Q: What surface does this nanobody cover on its target, a DUF192 domain-containing protein from an Alphaproteobacteria bacterium?

Target: MRMLFILIFLIIYSTSSVEAQTCLCIRTAHASTAPCIMAEAARTDAEHRIGLMHRQSLLPHEGMLFFYHPPQPIFMWMKNTLVALDIVFLDHSRTIIHRELNAQPHDLTPRGTSAPVAYVLEVPHGTASAYQMDIGTKLIWNNP

Starting nanobody: EVQLVESGGGLVQAGGSLRLSCVASGIDISISQLAWYRQPPGNERDWVATIVGDRIIYADSVKGRFTVSRDNAKNTLYLQMNSLEPEDTATYYCWDKFEGIWGQGTLVTVSS

Modelled complex:
């Protein structure tokens, strides 16, 4: 009974460290003093498929940054997404070229642009306006 | 159990034409974002074309020569390739963006 208890503890502790992946801190290029958006990164096809699905809530400064290579037309949907989102589309220079505001939960309508997209930022509805993420604004973050 | 299966690849002379098919199962392609990619030998995958809803978008390198179409009743995506050039030699893949899945690819070889 004591040895089985130790094995369960070790298994639990060894798996928890993988979920501590750090978020990207995203700012507009002109707002060095504003709190950043803490975005999870979605880099793989599997991560892109899941996105923000099933999240019960998001804080206003939380989000997800999707990475696409090579730059290409990208459309997003709200399948299995429970939180209304602002969806912000970036070119390869990290400049905002398109926005889809207030995308509603479960809406399967594809939202996007025919212009080449290298990144997509998803944040809770209202966040794009609060952070002044207008078309033509450049975003900055430290990681590639 | 989502699957994409490409077919129709082969050897063709420069200036020729070829039609590729991508048969989907386990998804409804009429509501998805689908794309064609190609991987030349020894190079990275390049985007070729995208279809989503009523929109079809082409890479500049293939615009005017390649045509994408979709048959929703057959759940099949097509790539018609005309005026083929040796630089079109690649393995061609279909991709479903929303499900994050790739087909196995079909090889196209354009000889001069």
């Amino acid at each position: 009974m004591r040895m089985l208890f130790i094995l369960i503890f070790l298994i639990i502790y060894s798996t928890s460290s993988v979920e501590a992946q750090t978020c990207l801190c995203i700012r507009t290029a002109h707002a060095s003093t504003a709190p950043c958006i803490m975005a999870e990164a979605a880099r793989t096809d599997a991560e892109h498929r899941i996105g923000l699905m099933h999240r019960q809530s998001l804080l206003p400064h939380e989000g997800m940054l999707f990475f696409y290579h090579p730059p290409q037309p990208i459309f997003m949907w709200m399948k299995n997404t429970l939180v209304a989102l602002d969806i912000v589309f970036l070119d390869h220079s990290r400049t905002i070229i398109h926005r889809e505001l207030n995308a509603q939960p479960h809406d399967l309508t594809p939202r996007g642009t025919s212009a080449p997209v290298a990144y997509v930022l998803e944040v809770p509805h209202g966040t794009a306006s609060a952070y002044q993420m207008d078309i033509g604004t450049k975003l900055i973050w430290n990681n590639p | 159990e989502v699957q994409l299966v490409e077919s129709g690849g082969g050897l063709v002379q420069a200036g020729g034409s070829l039609r590729l098919s991508c048969v989907a199962s386990g998804i409804d392609i009429s509501i998805s974002q689908l794309a064609w990619y190609r991987q030349p030998p020894g190079n990275e995958r390049d985007w070729v074309a995208t279809i989503v809803g009523d929109r079809i978008i082409y890479a500049d390198s293939v615009k005017g020569r390649f045509t994408v179409s979709r048959d929703n009743a057959k759940n099949t995506l097509y790539l018609q390739m005309n005026s083929l050039e040796p630089e079109d030699t690649a393995t061609y893949y279909c991709w479903d963006k929303f499900e994050g899945i790739w087909g196995q690819g079909t090889l196209v070889t354009v000889s001069s």

A: Mostly a loop rich in prolines and aromatic residues, around target P73, F75 and W77, with charged D45, R49 and K79 alongside. Numbering is sequential along each chain, not an antibody scheme. All structures and binding effects here come from computation, not experiment.

Q: The starting nanobody is the reference until a mutant improves on it. What does Q33M/V52W do?

A: In CDR1, Q33 hydrogen-bonds to the backbone of target P73 and F75 and rests against F75; in CDR2, V52 touches target F75 and P110. Predicted affinity falls sharply, and no reliable complex emerges. Lost hydrogen bonds or added bulk could be responsible.

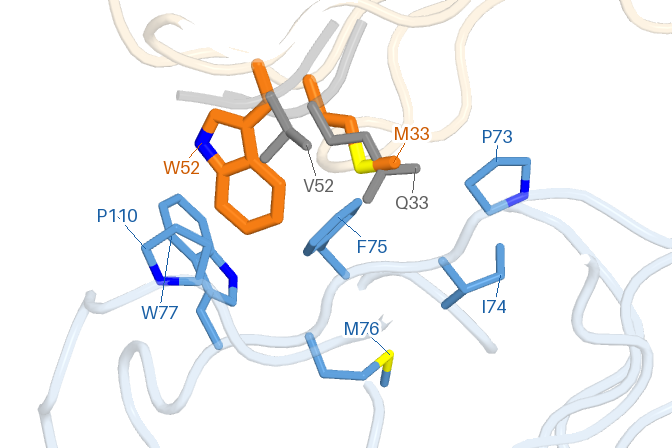
Q33M/V52W near target P73, F75 and P110, with old side chains gray, new ones orange and target residues blue. Here and below, any dashes link polar atoms that lie close in one sampled model; the text follows the consensus of the predictions, so the two can differ.

Q: And R55T, in CDR2?

A: R55 lies against target F75. The substitution is predicted to be neutral. Threonine makes no lasting contact, so the arginine's packing seems dispensable.

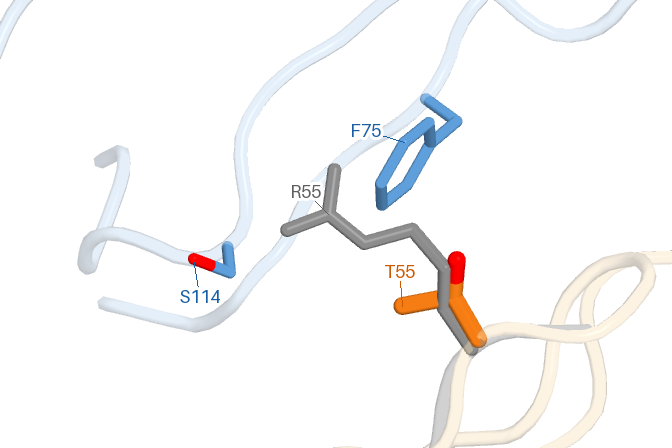
R55T beside target F75 and S114.

Q: What about K97H, in CDR3?

A: K97 touches target Y68 and hydrogen-bonds to the F75 backbone. Predicted affinity rises, making this mutant the reference. Histidine keeps both interactions, adds a hydrogen bond to Y68 and packs against target I74, while nanobody Y37 gains contact with target P70. A compact, polar ring may suit this partly hydrophobic spot.

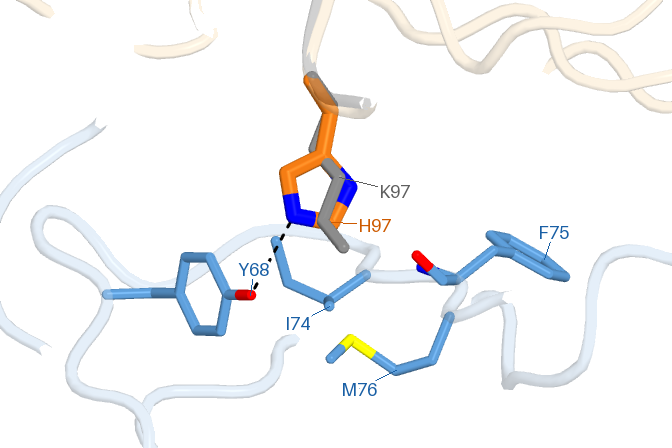
K97H with target Y68, I74 and F75.

Q: How does R55H fare?

A: It replaces the same arginine on target F75, and predicted affinity decreases steeply. Histidine still touches F75, whereas threonine loses that contact harmlessly, so the contacts do not explain this.

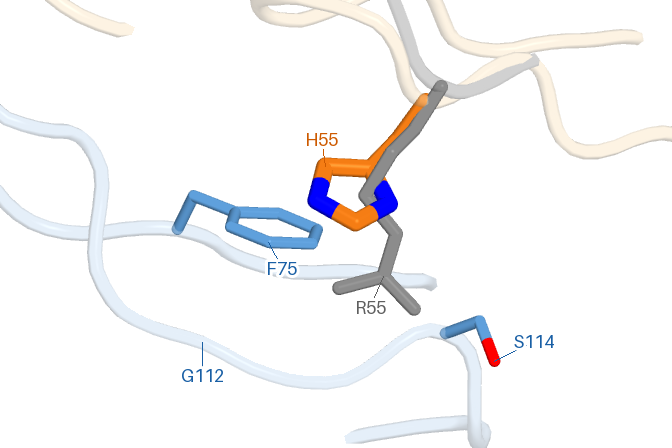
R55H near target F75, G112 and S114.

Q: What happens with Q33W/E99W?

A: Q33 bonds to the target backbone. CDR3's E99, salt-bridged to target R49 and K79 at the start, only grazes them in this reference. The pair is predicted to be strongly deleterious, leaving no credible binding mode. Two tryptophans may be too bulky, though neither can be blamed individually.

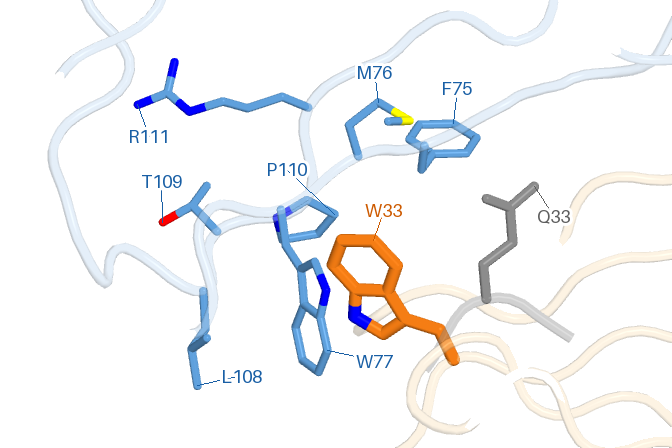
Q33W, from Q33W/E99W, near target F75, W77 and P110.

Q: And I57V, in CDR2?

A: I57 rests on target P73, F75 and S114. Predicted affinity drops a long way. Valine, one carbon smaller, keeps P73 and S114 but loses F75, suggesting that reach to this ring matters here.

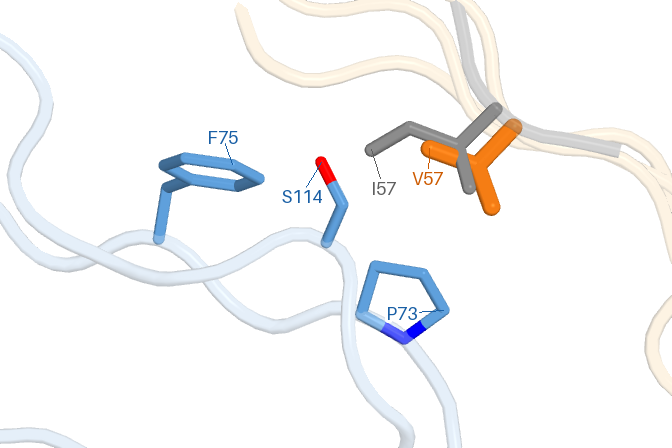
I57V with target P73, F75 and S114.

Q: What does F98E do?

A: CDR3's F98 packs against target F75, M76, W77 and P110. There is a large fall in predicted affinity, and the nanobody cannot be placed with confidence. A charged carboxylate is probably a poor partner for this hydrophobic patch.

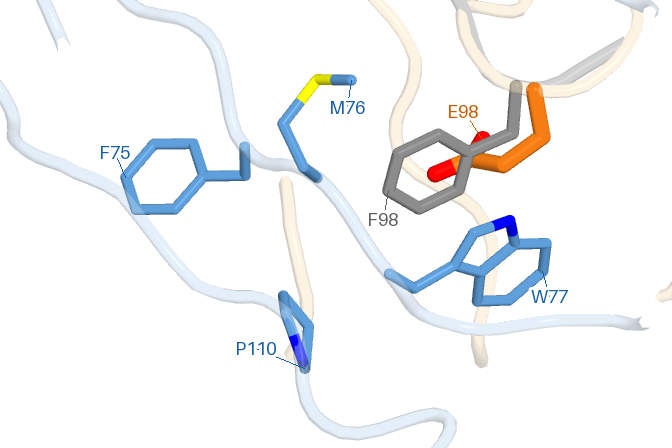
F98E among target F75, M76, W77 and P110.

Q: What about W95G/E99Y, both in CDR3?

A: W95 hydrogen-bonds to target D45, while E99 skims R49 and K79. Predicted affinity increases, and this mutant becomes the reference. G95 has no steady contact; Y99 lies against target W77 and hydrogen-bonds to K79. Nanobody W102 now packs on target D45, and H97 switches its hydrogen bond from target Y68 to Q72. The Q33 bond to target P73 and the Y37 contact with P70 disappear. The interface seems to resettle, but this mutant alone cannot apportion the credit.

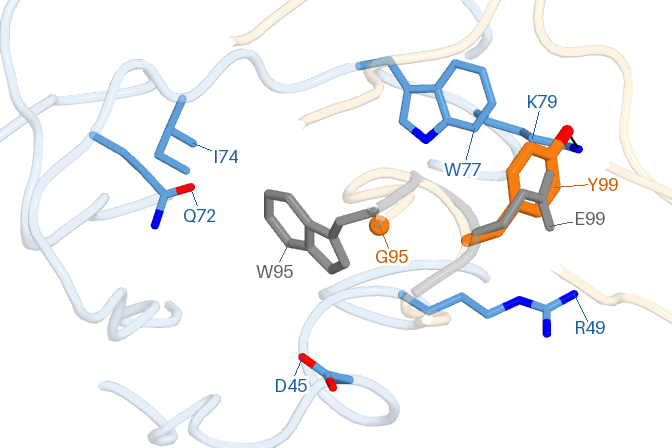
W95G/E99Y with target D45, R49, W77 and K79.

Q: How does Y99D compare?

A: Y99 engages target W77 and K79. Predicted affinity falls. Aspartate loses both and only brushes target R49, perhaps being too short for a good salt bridge.

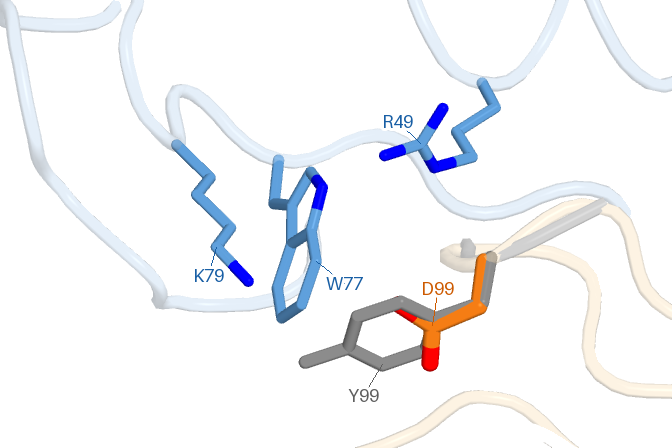
Y99D near target R49, W77 and K79.

Q: And Y99E?

A: This removes the same tyrosine from target W77 and K79, and predicted affinity is essentially unchanged. Glutamate forms a salt bridge with target R49, apparently a fair exchange. Since this mutant keeps G95 while restoring E99, W95G probably supplies most of the pair's gain. Y99 stays in the reference.

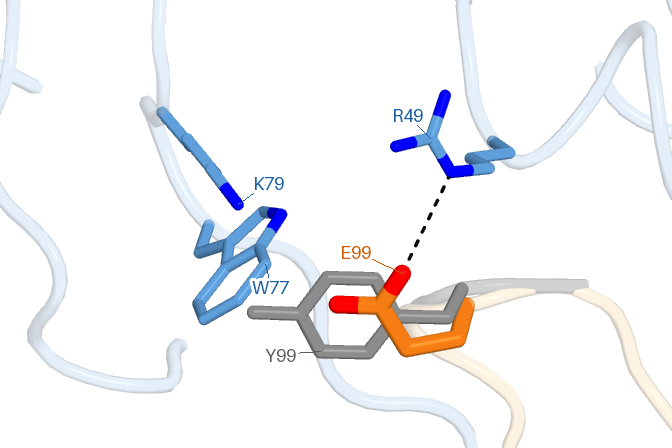
Y99E near target R49, W77 and K79.

Q: What does T50L do, in CDR2?

A: T50 makes only glancing contact with target P73. The change is predicted to be highly deleterious, with no dependable docked structure. There may be no room for leucine, though so faint a contact explains little.

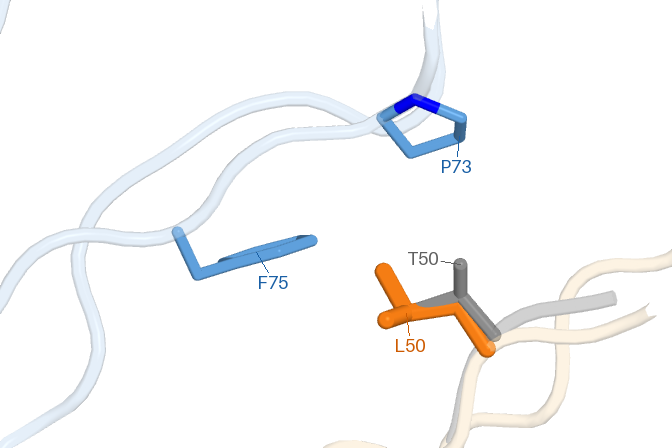
T50L beside target P73 and F75.

Q: What about Y99Q?

A: Again the tyrosine on target W77 and K79 is replaced. Predicted affinity decreases. Glutamine hydrogen-bonds to target R49, but without glutamate's charge that seems insufficient compensation.

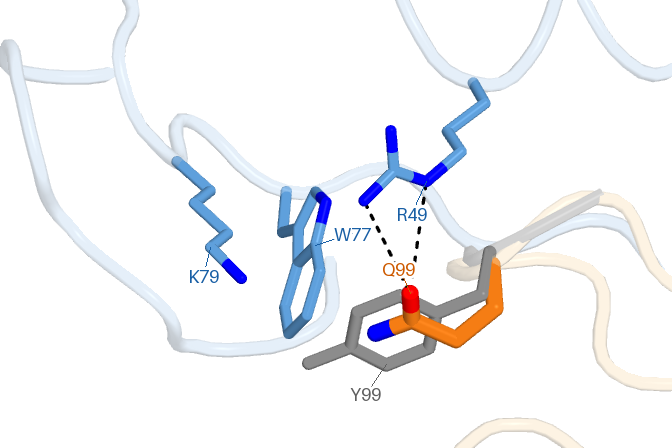
Y99Q near target R49, W77 and K79.

Q: And F98D/Y99L?

A: F98 covers target F75, M76, W77 and P110, and Y99 meets W77 and K79. Predicted affinity plunges, and the binding mode becomes uncertain. The result resembles F98E, but leucine may contribute too.

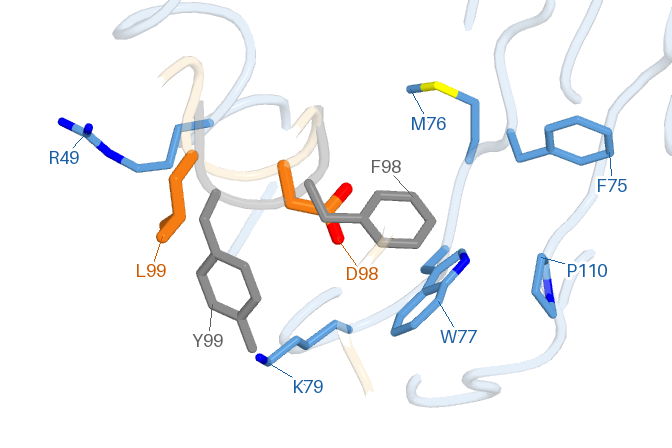
F98D/Y99L with target F75, W77, K79 and P110.

Q: How does F98V fare?

A: It replaces the ring spanning that same target patch. Predicted affinity falls markedly. Valine reaches only W77. Nanobody H97 trades its bond to target Q72 for one to the F75 backbone, and Y99 gains contact with target R49. Hydrophobicity alone seems inadequate without the ring's breadth.

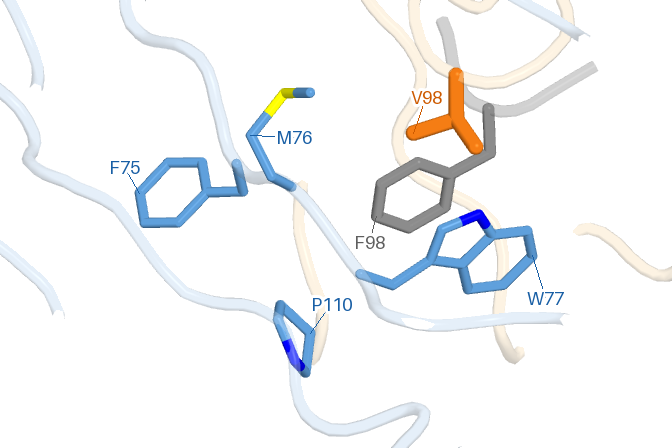
F98V among target F75, M76, W77 and P110.

Q: What happens with H97Y?

A: H97 packs against target Y68 and I74 and hydrogen-bonds to Q72. A large decrease in affinity is predicted, and no convincing complex forms. The larger, rigid ring may not fit.

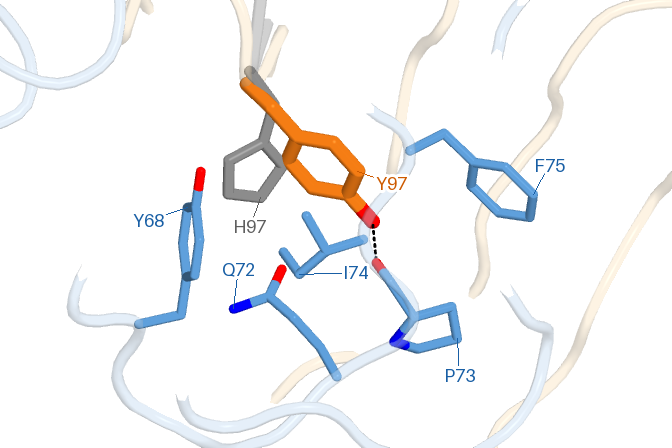
H97Y with target Y68, Q72 and I74.

Q: And H97K?

A: This swaps the histidine touching target Y68, I74 and Q72 for the original lysine. It is predicted to be beneficial, and the mutant becomes the reference. Lysine retains only the packing on Y68, so the contacts do not explain the gain. Histidine is favored before W95G/E99Y and lysine afterward, suggesting that the preference depends on neighboring residues.

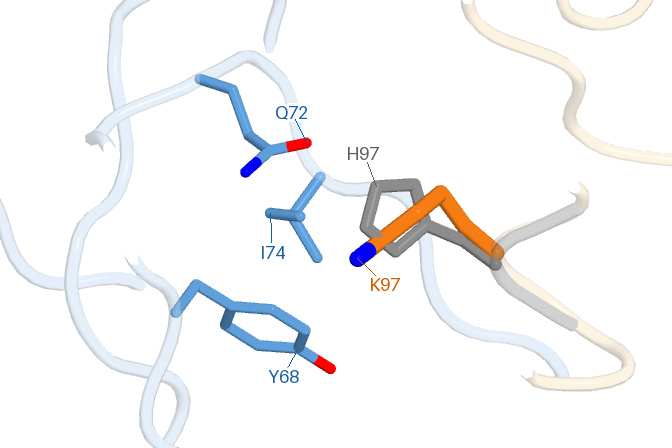
H97K with target Y68, Q72 and I74.

Q: What does V52W do alone?

A: V52 sits against target F75 and P110. Predicted affinity falls heavily, with no trustworthy placement of the nanobody. Tryptophan probably overcrowds this spot, which could also account for the Q33M/V52W result.

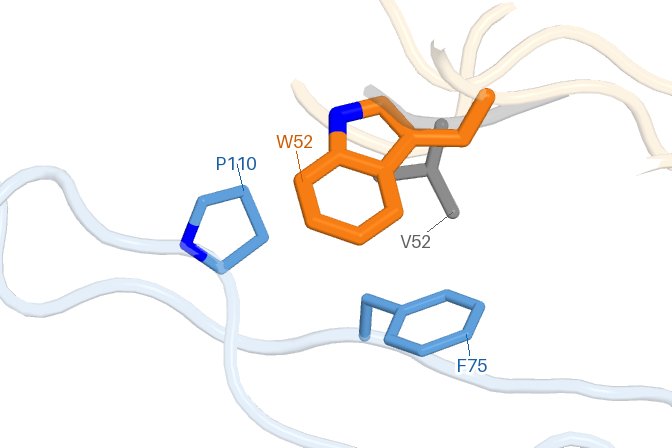
V52W beside target F75 and P110.

Q: Which design is best overall?

A: The one carrying W95G/E99Y, with position 97 back to lysine. Its predicted affinity is far above the start's, and its interface is modelled with confidence.

Final nanobody: EVQLVESGGGLVQAGGSLRLSCVASGIDISISQLAWYRQPPGNERDWVATIVGDRIIYADSVKGRFTVSRDNAKNTLYLQMNSLEPEDTATYYCGDKFYGIWGQGTLVTVSS

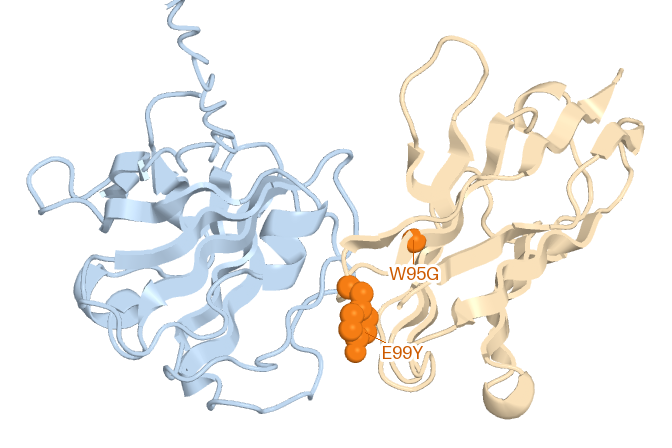
The final complex, with the target pale blue, the nanobody pale orange and side chains differing from the start as orange spheres.

Q: What does this target want from a binder?

A: The predictions favor close hydrophobic packing around target F75: a broad aromatic ring at nanobody position 98, isoleucine's reach at 57 and a compact valine at 52. Q33 hydrogen-bonds to the target backbone, though it is never changed alone. Framework Y37 and W47 cover target Q72 and P73, while E44 and W102 hydrogen-bond to target H69 and D45.

In the nanobody's CDR3, the predictions favor glycine over tryptophan at 95 and, in that setting, lysine at 97. Position 99 takes either tyrosine, against target W77 and K79, or glutamate, paired with R49; aspartate and glutamine do less well. They disfavor extra bulk at 50 and 52, tyrosine at 97, histidine at 55, shortening 57, and acidic or small side chains at 98.